# Design review: an antibody Fv against a translation elongation factor-like protein

The target is a translation elongation factor-like protein from unclassified Candidatus Micrarchaeota.

Target sequence: MEKTEVGKVFNYFAKIGVAAINLTGDLKAGNRIYVESSEPFEQTVESMQIEHETVREAKAGDGIGMKMAKPCHKGNRIYKIVE

Starting Fv: VH: EVQLVQSGAEVKKPGASVKVSCKASGYSLTEGTTYWVRQAPGQGLEWIGEIHLKRDYINFNEKFKSRATLTVDTSTSTAYLELSSLRSEDTAVYYCARRKDDDYWGQGTLVTVSS VL: DIQMTQSPSSLSASVGDRVTITCKASQNIFFALAWFQQKPGKAPKGLIYSVIHLESGVPSRFSGSGSGTDFTLTISSLQPEDFATYYCQQLHDVPKTFGQGTKVEIK

Predicted starting complex, target first:
Amino acid sequence: MEKTEVGKVFNYFAKIGVAAINLTGDLKAGNRIYVESSEPFEQTVESMQIEHETVREAKAGDGIGMKMAKPCHKGNRIYKIVE
Amino acid sequence: EVQLVQSGAEVKKPGASVKVSCKASGYSLTEGTTYWVRQAPGQGLEWIGEIHLKRDYINFNEKFKSRATLTVDTSTSTAYLELSSLRSEDTAVYYCARRKDDDYWGQGTLVTVSS
Amino acid sequence: DIQMTQSPSSLSASVGDRVTITCKASQNIFFALAWFQQKPGKAPKGLIYSVIHLESGVPSRFSGSGSGTDFTLTISSLQPEDFATYYCQQLHDVPKTFGQGTKVEIK
């Protein structure tokens, strides 16, 4: 399995399960990601927001919110899974 | 200070068009989403569509897509909603709004369509 | 289209009461939910974005909760200036639909 780092978590809102992520690579709805947390996991990108609006794609340099399948925290790296 | 100031009330005949302006100050219209909402007398809010210049998209509620046009003139910092083929059901207050950090709304523009 | 259903449609309350308004989406909207307040003759005002985050200047007596399809706006101690109509909006999919509104009136 090949993966490319596309972002890093800078905040996590546990009440709603949302990570705030600074992107360093492009991401689209439907992409698979790997989250390098203390208990690493994979998920599909289904719920990205920029400026409080749902977006279907985001680019390097964007700050996004994303619903996460499992908890994470500041500093966790986000990878796009290449298939 | 972020402000959105809309054009004045309009009275139209069925079949005509209306163009509502929304002048922005205190921010650039290239930042954030500009969206439009209407409210018929005594009714709730109905989302019409949105435009985001920097992210290069325009989306419409399908109900309006054939009759609505959203544009922005960056030189005058003014967004526009144009609605054609007006019917009496289009009588409403039309709002422009901006979403980026906080939401900011224009004061509303009453459009009355009557025979 | 995602349908947003608010309950109740209206309610009467006294100053100091705890008020709860619910909003139900016809499908999963994750965390793409906002709340607005509107007073008669005025434009709507944003209250809450992303379910739980207060907009600038919104009093801490307002709070939001929920996820997925079921969401709640709570006013912990109603004040005279809170008598208004409240709307939820989903921002997950186009068209970005509003609930039908909940009118909060003085008892």

The site includes an acidic target loop running from Ile50 through Glu51, His52 and Glu53 to Thr54. Beside it lie a strand surface (Val18, Ser47, Gln49, Gly65, Met66 and Lys67) bordered by Glu46, and a patch formed by Phe13, Lys15 and Ile16.

Numbering is sequential along each chain and follows no antibody scheme. All structures and outcomes here are computed predictions about the interface, not measurements.

## 1. Heavy-chain R55Q/R99S

Heavy-chain R55Q/R99S gives a large predicted loss against the starting design. Heavy-chain Arg99 originally lies against target His52 and forms a salt bridge with Glu53, while heavy-chain Arg55 only grazes the target. The variant cannot be placed reliably, so the missing charge pair is a likely but unproven cause.

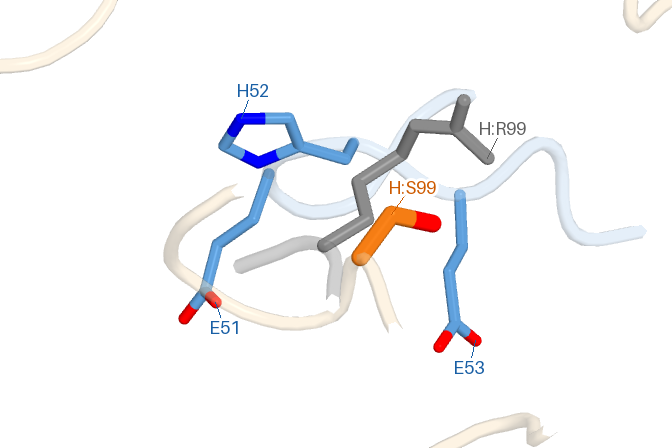
Heavy-chain R99S is shown with the old side chain gray, the new one orange, and target Glu51, His52 and Glu53 blue. These views use one predicted model apiece and draw its polar contacts as dashes; the description keeps to bonds found in a majority of the models.

## 2. Heavy-chain G32E and light-chain F30Y

Predicted binding is reduced by heavy-chain G32E with light-chain F30Y. The tyrosine keeps the old ring's contacts with target Glu46 and Ser47 but loses Lys67. The glutamate finds no stable partner and may be repelled by nearby target Glu51.

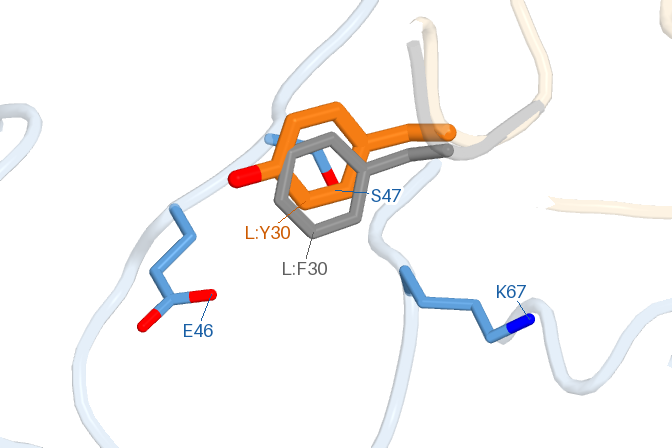
Light-chain F30Y is shown with target Glu46, Ser47 and Lys67.

## 3. Heavy-chain E50Y and light-chain H53M/H92L

Heavy-chain E50Y with light-chain H53M/H92L is predicted to be harmless, without a gain, so the starting design stays. The tyrosine removes a negative charge near target Glu53, methionine keeps the contact with target Phe13, and leucine settles against target Thr54. Light-chain Ser50 loses its hydrogen bond to target Gln49, perhaps offsetting any benefit.

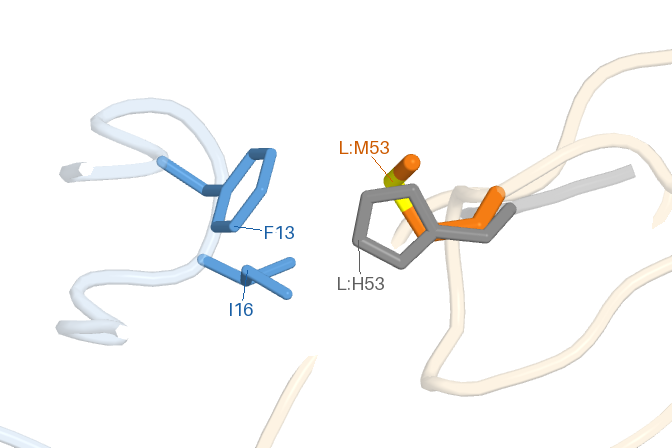
Light-chain H53M appears with target Phe13 and Ile16.

## 4. Heavy-chain T33D and light-chain F31L/V51K

Combining heavy-chain T33D with light-chain F31L/V51K is predicted to be very harmful, and no dependable pose emerges. Each mutation is suspect: aspartate puts a like charge beside target Glu53, leucine removes the ring covering the strand surface, and lysine brings charge to a nonpolar contact with target Ile16.

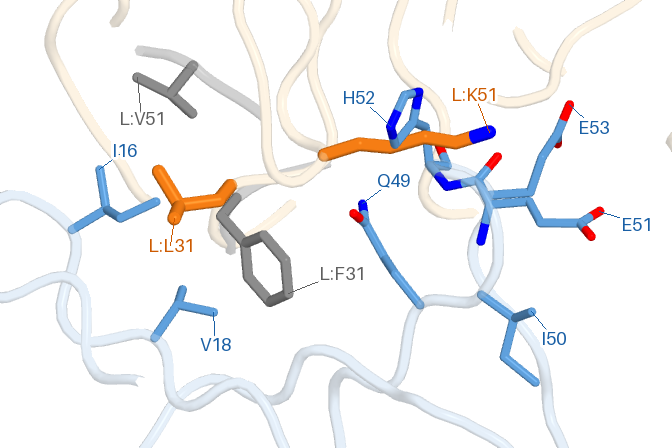
Light-chain F31L/V51K is overlaid on the earlier pose, with target Ile16, Val18 and Gln49 through Glu53.

## 5. Heavy-chain R55I/R99K and light-chain Y49Q

Predicted binding falls sharply with heavy-chain R55I/R99K and light-chain Y49Q. Heavy-chain Arg99 and light-chain framework Tyr49 both originally rest against target His52. Lysine keeps the charge but may not replace arginine's flat, branched tip, although the variant's placement is too uncertain to confirm this.

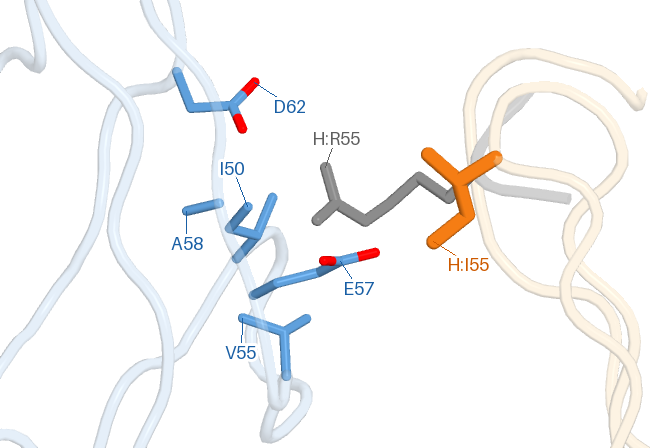
Heavy-chain R55I is overlaid on the earlier pose, with target Ile50, Val55 and Glu57.

## 6. Heavy-chain H52Y/K100A and light-chain F30A

Heavy-chain H52Y/K100A with light-chain F30A brings a large predicted loss and no trustworthy pose. Both original heavy-chain residues engage target Glu51, the histidine through a hydrogen bond, while light-chain Phe30 covers target Glu46, Ser47 and Lys67. The alanines probably strip away packing in two places at once.

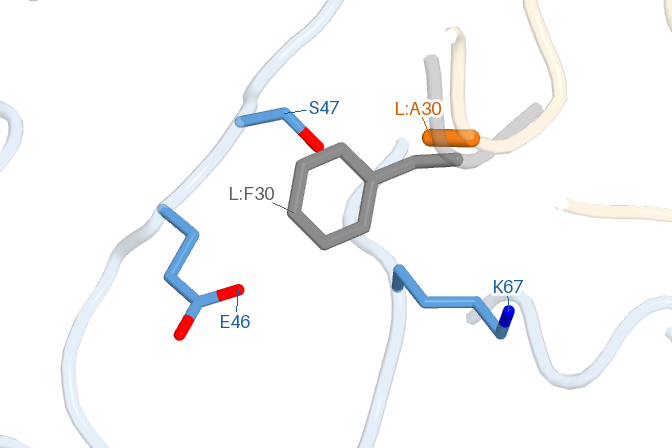
Light-chain F30A appears with target Glu46, Ser47 and Lys67.

## 7. Heavy-chain D101L and light-chain L91I/H92F

With heavy-chain D101L and light-chain L91I/H92F, predicted binding is essentially unchanged. The heavy-chain position loses its backbone hydrogen bond to target His52, but the isoleucine now contacts that histidine and the phenylalanine reaches target Ser47. These changes may cancel, and none is kept.

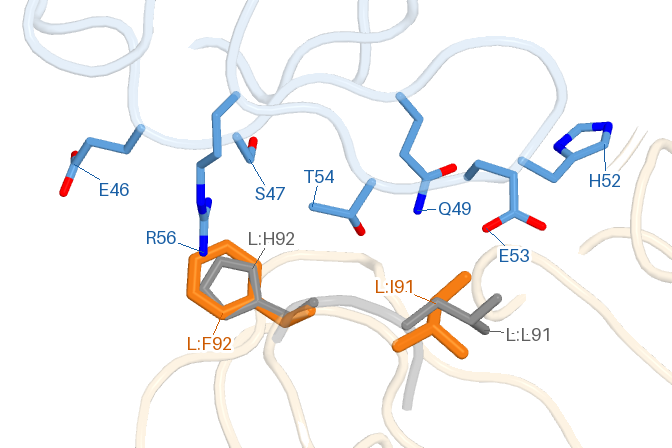
Light-chain L91I/H92F is shown with target Ser47, His52 and Thr54.

## 8. Heavy-chain R99E and light-chain F31H

Heavy-chain R99E with light-chain F31H is predicted to be severely harmful, leaving the complex poorly defined. Glutamate likely turns the salt bridge with target Glu53 into repulsion. Histidine is smaller and more polar than phenylalanine, and may suit the surface around target Val18 less well.

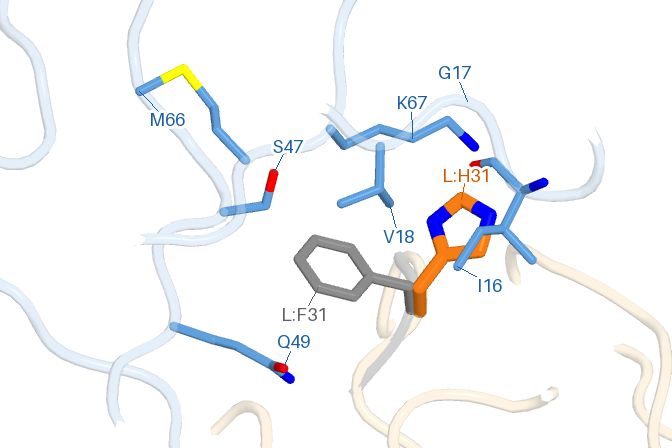
Light-chain F31H is overlaid on the earlier pose, with target Val18, Gln49, Met66 and Lys67.

## 9. Light-chain F30Y/H53F

Light-chain F30Y/H53F is predicted to be helpful and becomes the best design so far. The tyrosine preserves the old packing and adds a hydrogen bond to target Glu46, which it lacked in variant 2. In CDR-L2, phenylalanine reaches target Ile16 as well as Phe13, a plausible match for these nonpolar residues. Heavy-chain Tyr57 also gains a hydrogen bond to target Glu53. Both mutations carry forward, their separate effects unknown.

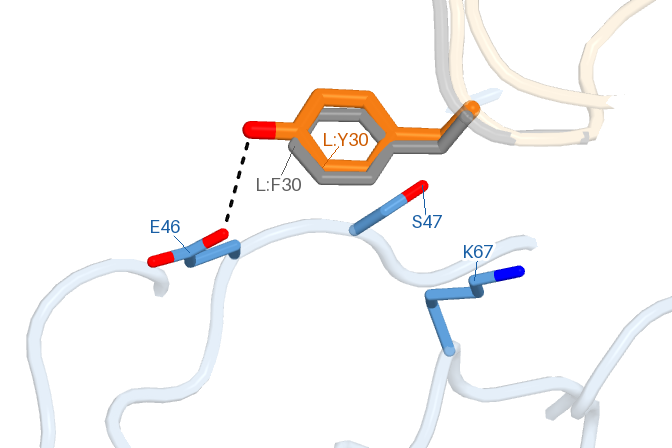
Light-chain F30Y is drawn with target Glu46, Ser47 and Lys67.

## 10. Heavy-chain K100Y and light-chain F31W/A32F

Adding heavy-chain K100Y and light-chain F31W/A32F greatly reduces predicted binding. The contacts explain little: tyrosine keeps the lysine's interactions, tryptophan hydrogen-bonds to target Gln49, and phenylalanine adds packing. Extra bulk may shift the fit, since heavy-chain Tyr57 loses target Glu53 and light-chain Tyr30 loses target Lys67.

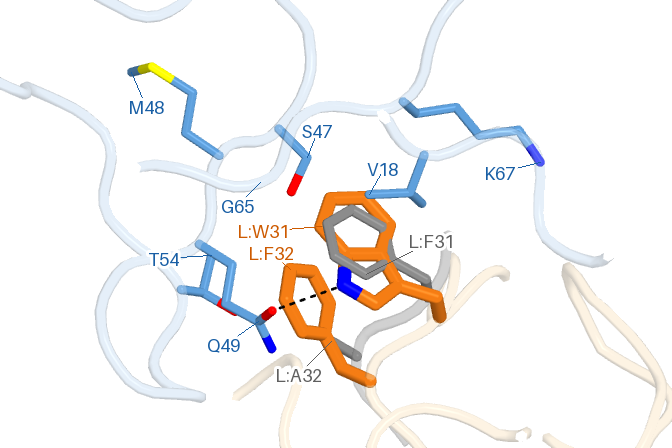
Light-chain F31W/A32F appears with target Val18, Ser47, Gln49 and Thr54.

## 11. Light-chain H92N/D93I/P95T

Light-chain H92N/D93I/P95T gives a large predicted gain, and all three CDR-L3 mutations join the best design so far. Asparagine hydrogen-bonds to target Thr54, which histidine only brushed. The other two positions make no lasting target contact, though removing an acid and a proline could alter loop charge and shape, so the credit cannot be divided.

Hydrogen bonds also appear from heavy-chain His52 to target Glu51 and from the light-chain Phe31 backbone to target Gln49. Light-chain Tyr30 loses its bond to target Glu46, suggesting that bond is dispensable.

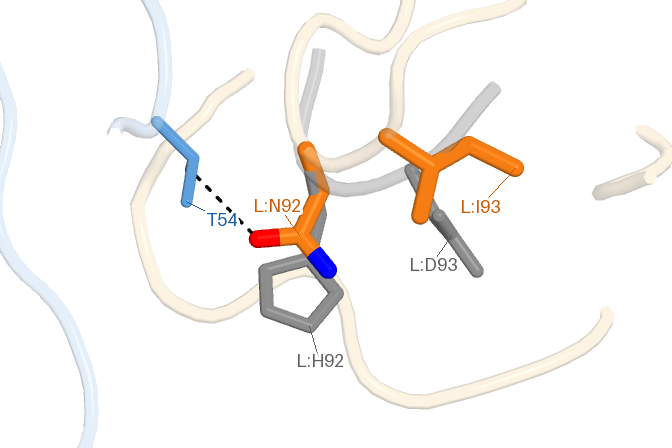
Light-chain H92N/D93I is shown with target Thr54.

## 12. Heavy-chain G32R and light-chain F31H/I52E

A large predicted loss follows heavy-chain G32R with light-chain F31H/I52E. Without a reliable pose, only the former contacts offer clues: histidine replaces the ring on the strand surface, and glutamate replaces a nonpolar partner of target Ile16.

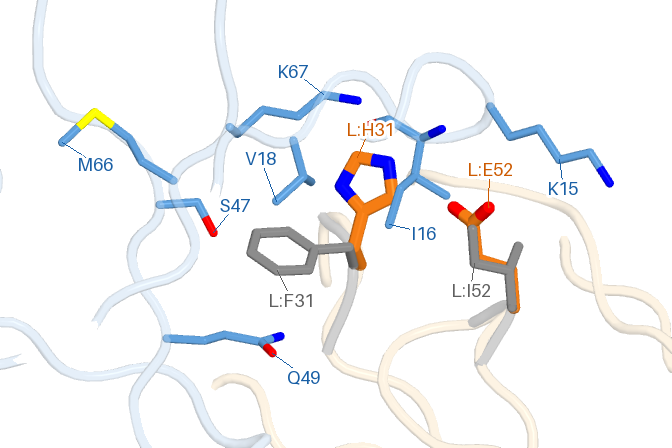
Light-chain F31H/I52E is overlaid on the earlier pose, with target Lys15, Ile16, Val18 and Gln49.

## 13. Heavy-chain R99L/K100N

Heavy-chain R99L/K100N is predicted to be very harmful. Leucine gives up the salt bridge to target Glu53, and asparagine trades packing against target Glu51 for a hydrogen bond to Glu53. That bond apparently cannot make up for removing two positive CDR-H3 side chains beside an acidic loop.

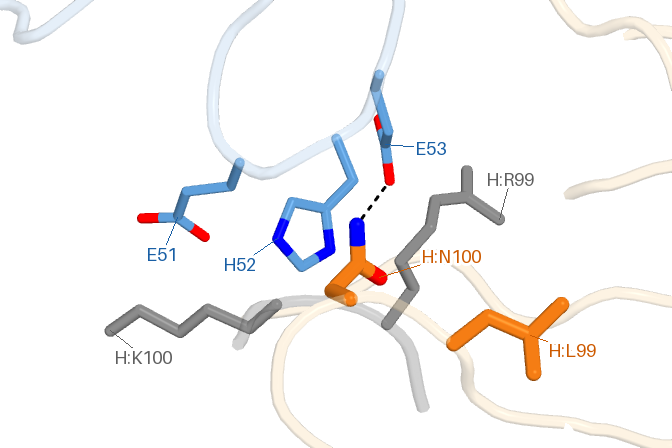
Heavy-chain R99L/K100N appears with target Glu51, His52 and Glu53.

## 14. Heavy-chain D101S and light-chain Y49G/L91F

Heavy-chain D101S with light-chain Y49G/L91F leaves predicted binding about the same and is not kept. Glycine largely vacates target His52, but the new phenylalanine spreads across target Gln49, His52 and Glu53, possibly compensating. With serine, the backbone hydrogen bond moves from target His52 to the Glu51 backbone. Heavy-chain His52, Tyr57 and Lys100 lose hydrogen bonds at no evident net cost.

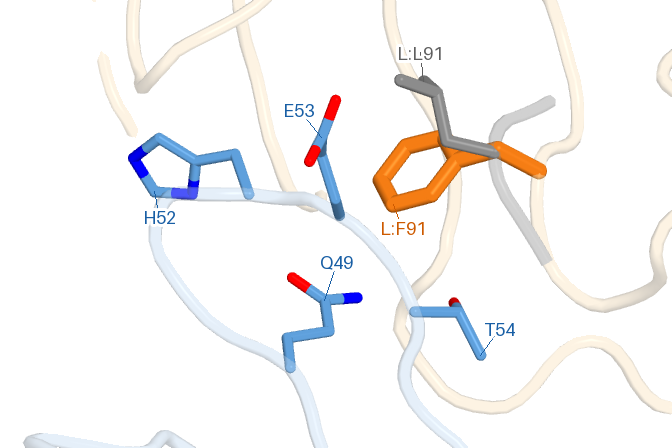
Light-chain L91F is drawn with target Gln49, His52, Glu53 and Thr54.

## 15. Light-chain F31I/I52F

Predicted binding is greatly reduced by light-chain F31I/I52F. The original ring spans target Val18, Ser47, Gln49, Gly65 and Lys67, whereas isoleucine retains only Gln49. The new phenylalanine still meets target Ile16, although light-chain Val51 no longer does. Lost strand coverage seems the likelier cause.

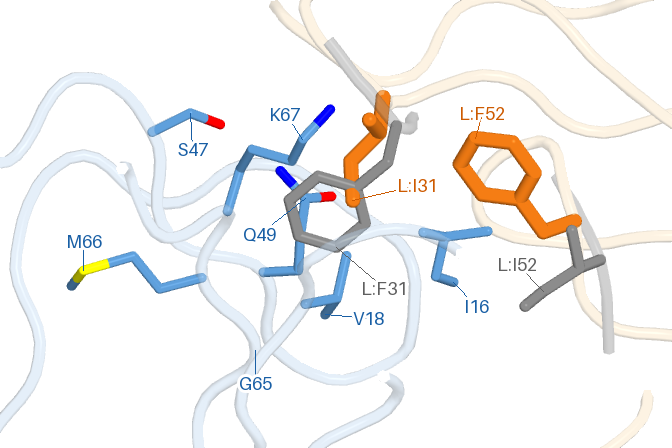
Light-chain F31I/I52F appears with target Ile16, Val18, Gln49 and Lys67.

## 16. Heavy-chain R99Y and light-chain Y30R

Heavy-chain R99Y with light-chain Y30R produces a large predicted loss, with no convincing placement. Tyrosine cannot form the salt bridge to target Glu53. Arginine might attract target Glu46, but it replaces a ring resting there and could be repelled by target Lys67.

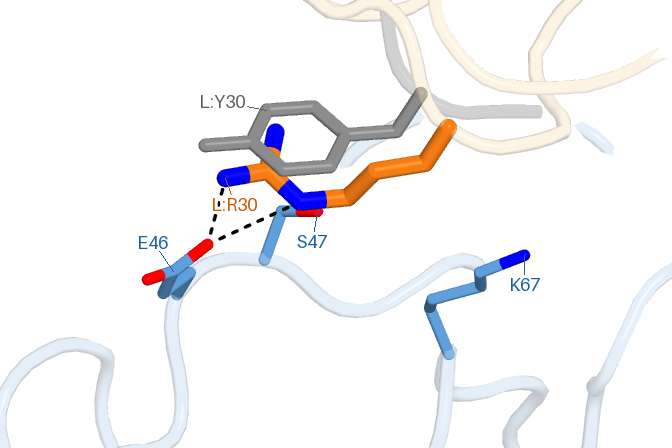
Light-chain Y30R is shown with target Glu46, Ser47 and Lys67.

## 17. Heavy-chain G32R and light-chain F31Y/L91K

Heavy-chain G32R with light-chain F31Y/L91K is predicted to be strongly harmful. Arginine, like glycine, only skims target Glu51. Tyrosine hydrogen-bonds to the target Gly65 backbone but loses Ser47, and lysine gives up packing against target Glu53. Heavy-chain Lys100 and Asp101 lose their backbone bonds to target His52, suggesting a wider disturbance.

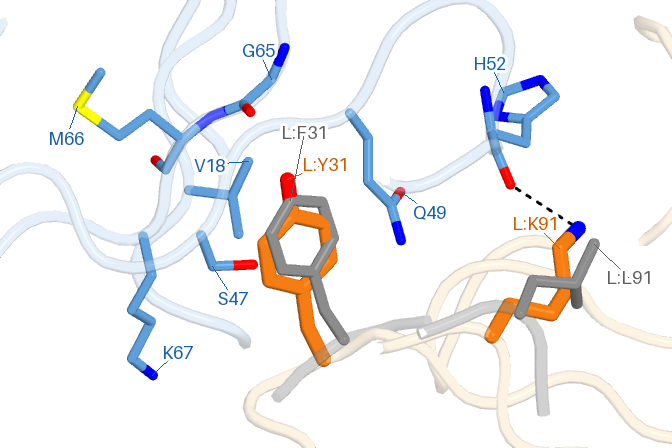
Light-chain F31Y/L91K is drawn with target Val18, Gln49, His52 and Gly65.

## 18. Heavy-chain T33R and light-chain F31I

Predicted binding drops steeply with heavy-chain T33R and light-chain F31I. Arginine replaces threonine's hydrogen bond to target Glu53 with a salt bridge, but heavy-chain Arg99 loses its own, suggesting competition. The CDR-H3 backbone bonds to target His52 also disappear, and isoleucine covers only target Val18 and Gln49.

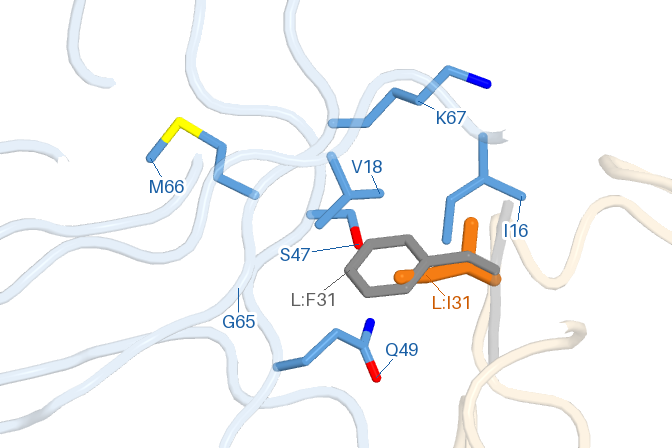
Light-chain F31I appears with target Val18, Ser47, Gln49, Gly65 and Lys67.

## The best design and what the target wants

Variant 11 is the best overall, carrying light-chain F30Y/H53F/H92N/D93I/P95T with an unchanged heavy chain. Its interface is confidently modelled, and predicted binding is much improved over the start.

Final Fv: VH: EVQLVQSGAEVKKPGASVKVSCKASGYSLTEGTTYWVRQAPGQGLEWIGEIHLKRDYINFNEKFKSRATLTVDTSTSTAYLELSSLRSEDTAVYYCARRKDDDYWGQGTLVTVSS VL: DIQMTQSPSSLSASVGDRVTITCKASQNIYFALAWFQQKPGKAPKGLIYSVIFLESGVPSRFSGSGSGTDFTLTISSLQPEDFATYYCQQLNIVTKTFGQGTKVEIK

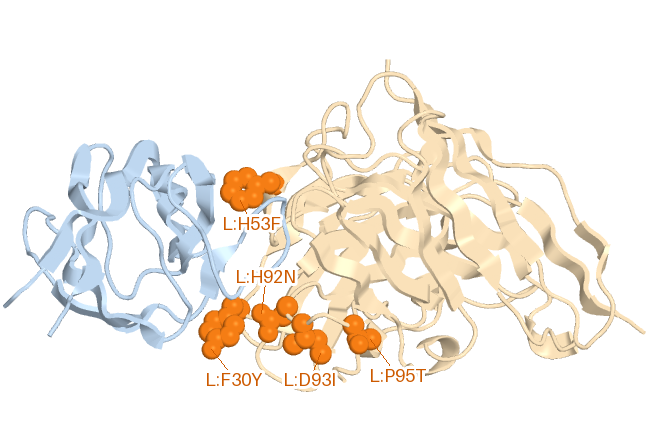
The whole final complex shows the target in pale blue, the binder in pale orange, and side chains that differ from the start as orange spheres.

The predictions favor two anchors: arginine at heavy-chain 99, paired with target Glu53, and phenylalanine at light-chain 31, lying across the strands. Every variant replacing either shows a large predicted loss, though neither is mutated alone. Heavy-chain Thr33 and Tyr57 and light-chain Lys96 give target Glu53 further polar partners, while the CDR-H3 backbone engages target His52.

Around these anchors, the favored light chain has an aromatic residue at 30, nonpolar residues at 51 to 53 facing target Phe13 and Ile16, and Asn92, accompanied by Ile93 and Thr95, bonding to target Thr54. Light-chain 91 accepts several hydrophobic side chains, and heavy-chain 101 also tolerates change in the combinations tried.

The predictions argue against removing positive charge from CDR-H3, adding acids beside the acidic loop, placing charges against target Ile16, or crowding light-chain 31 and 32. New contacts appear worthwhile only when both anchors stay in place.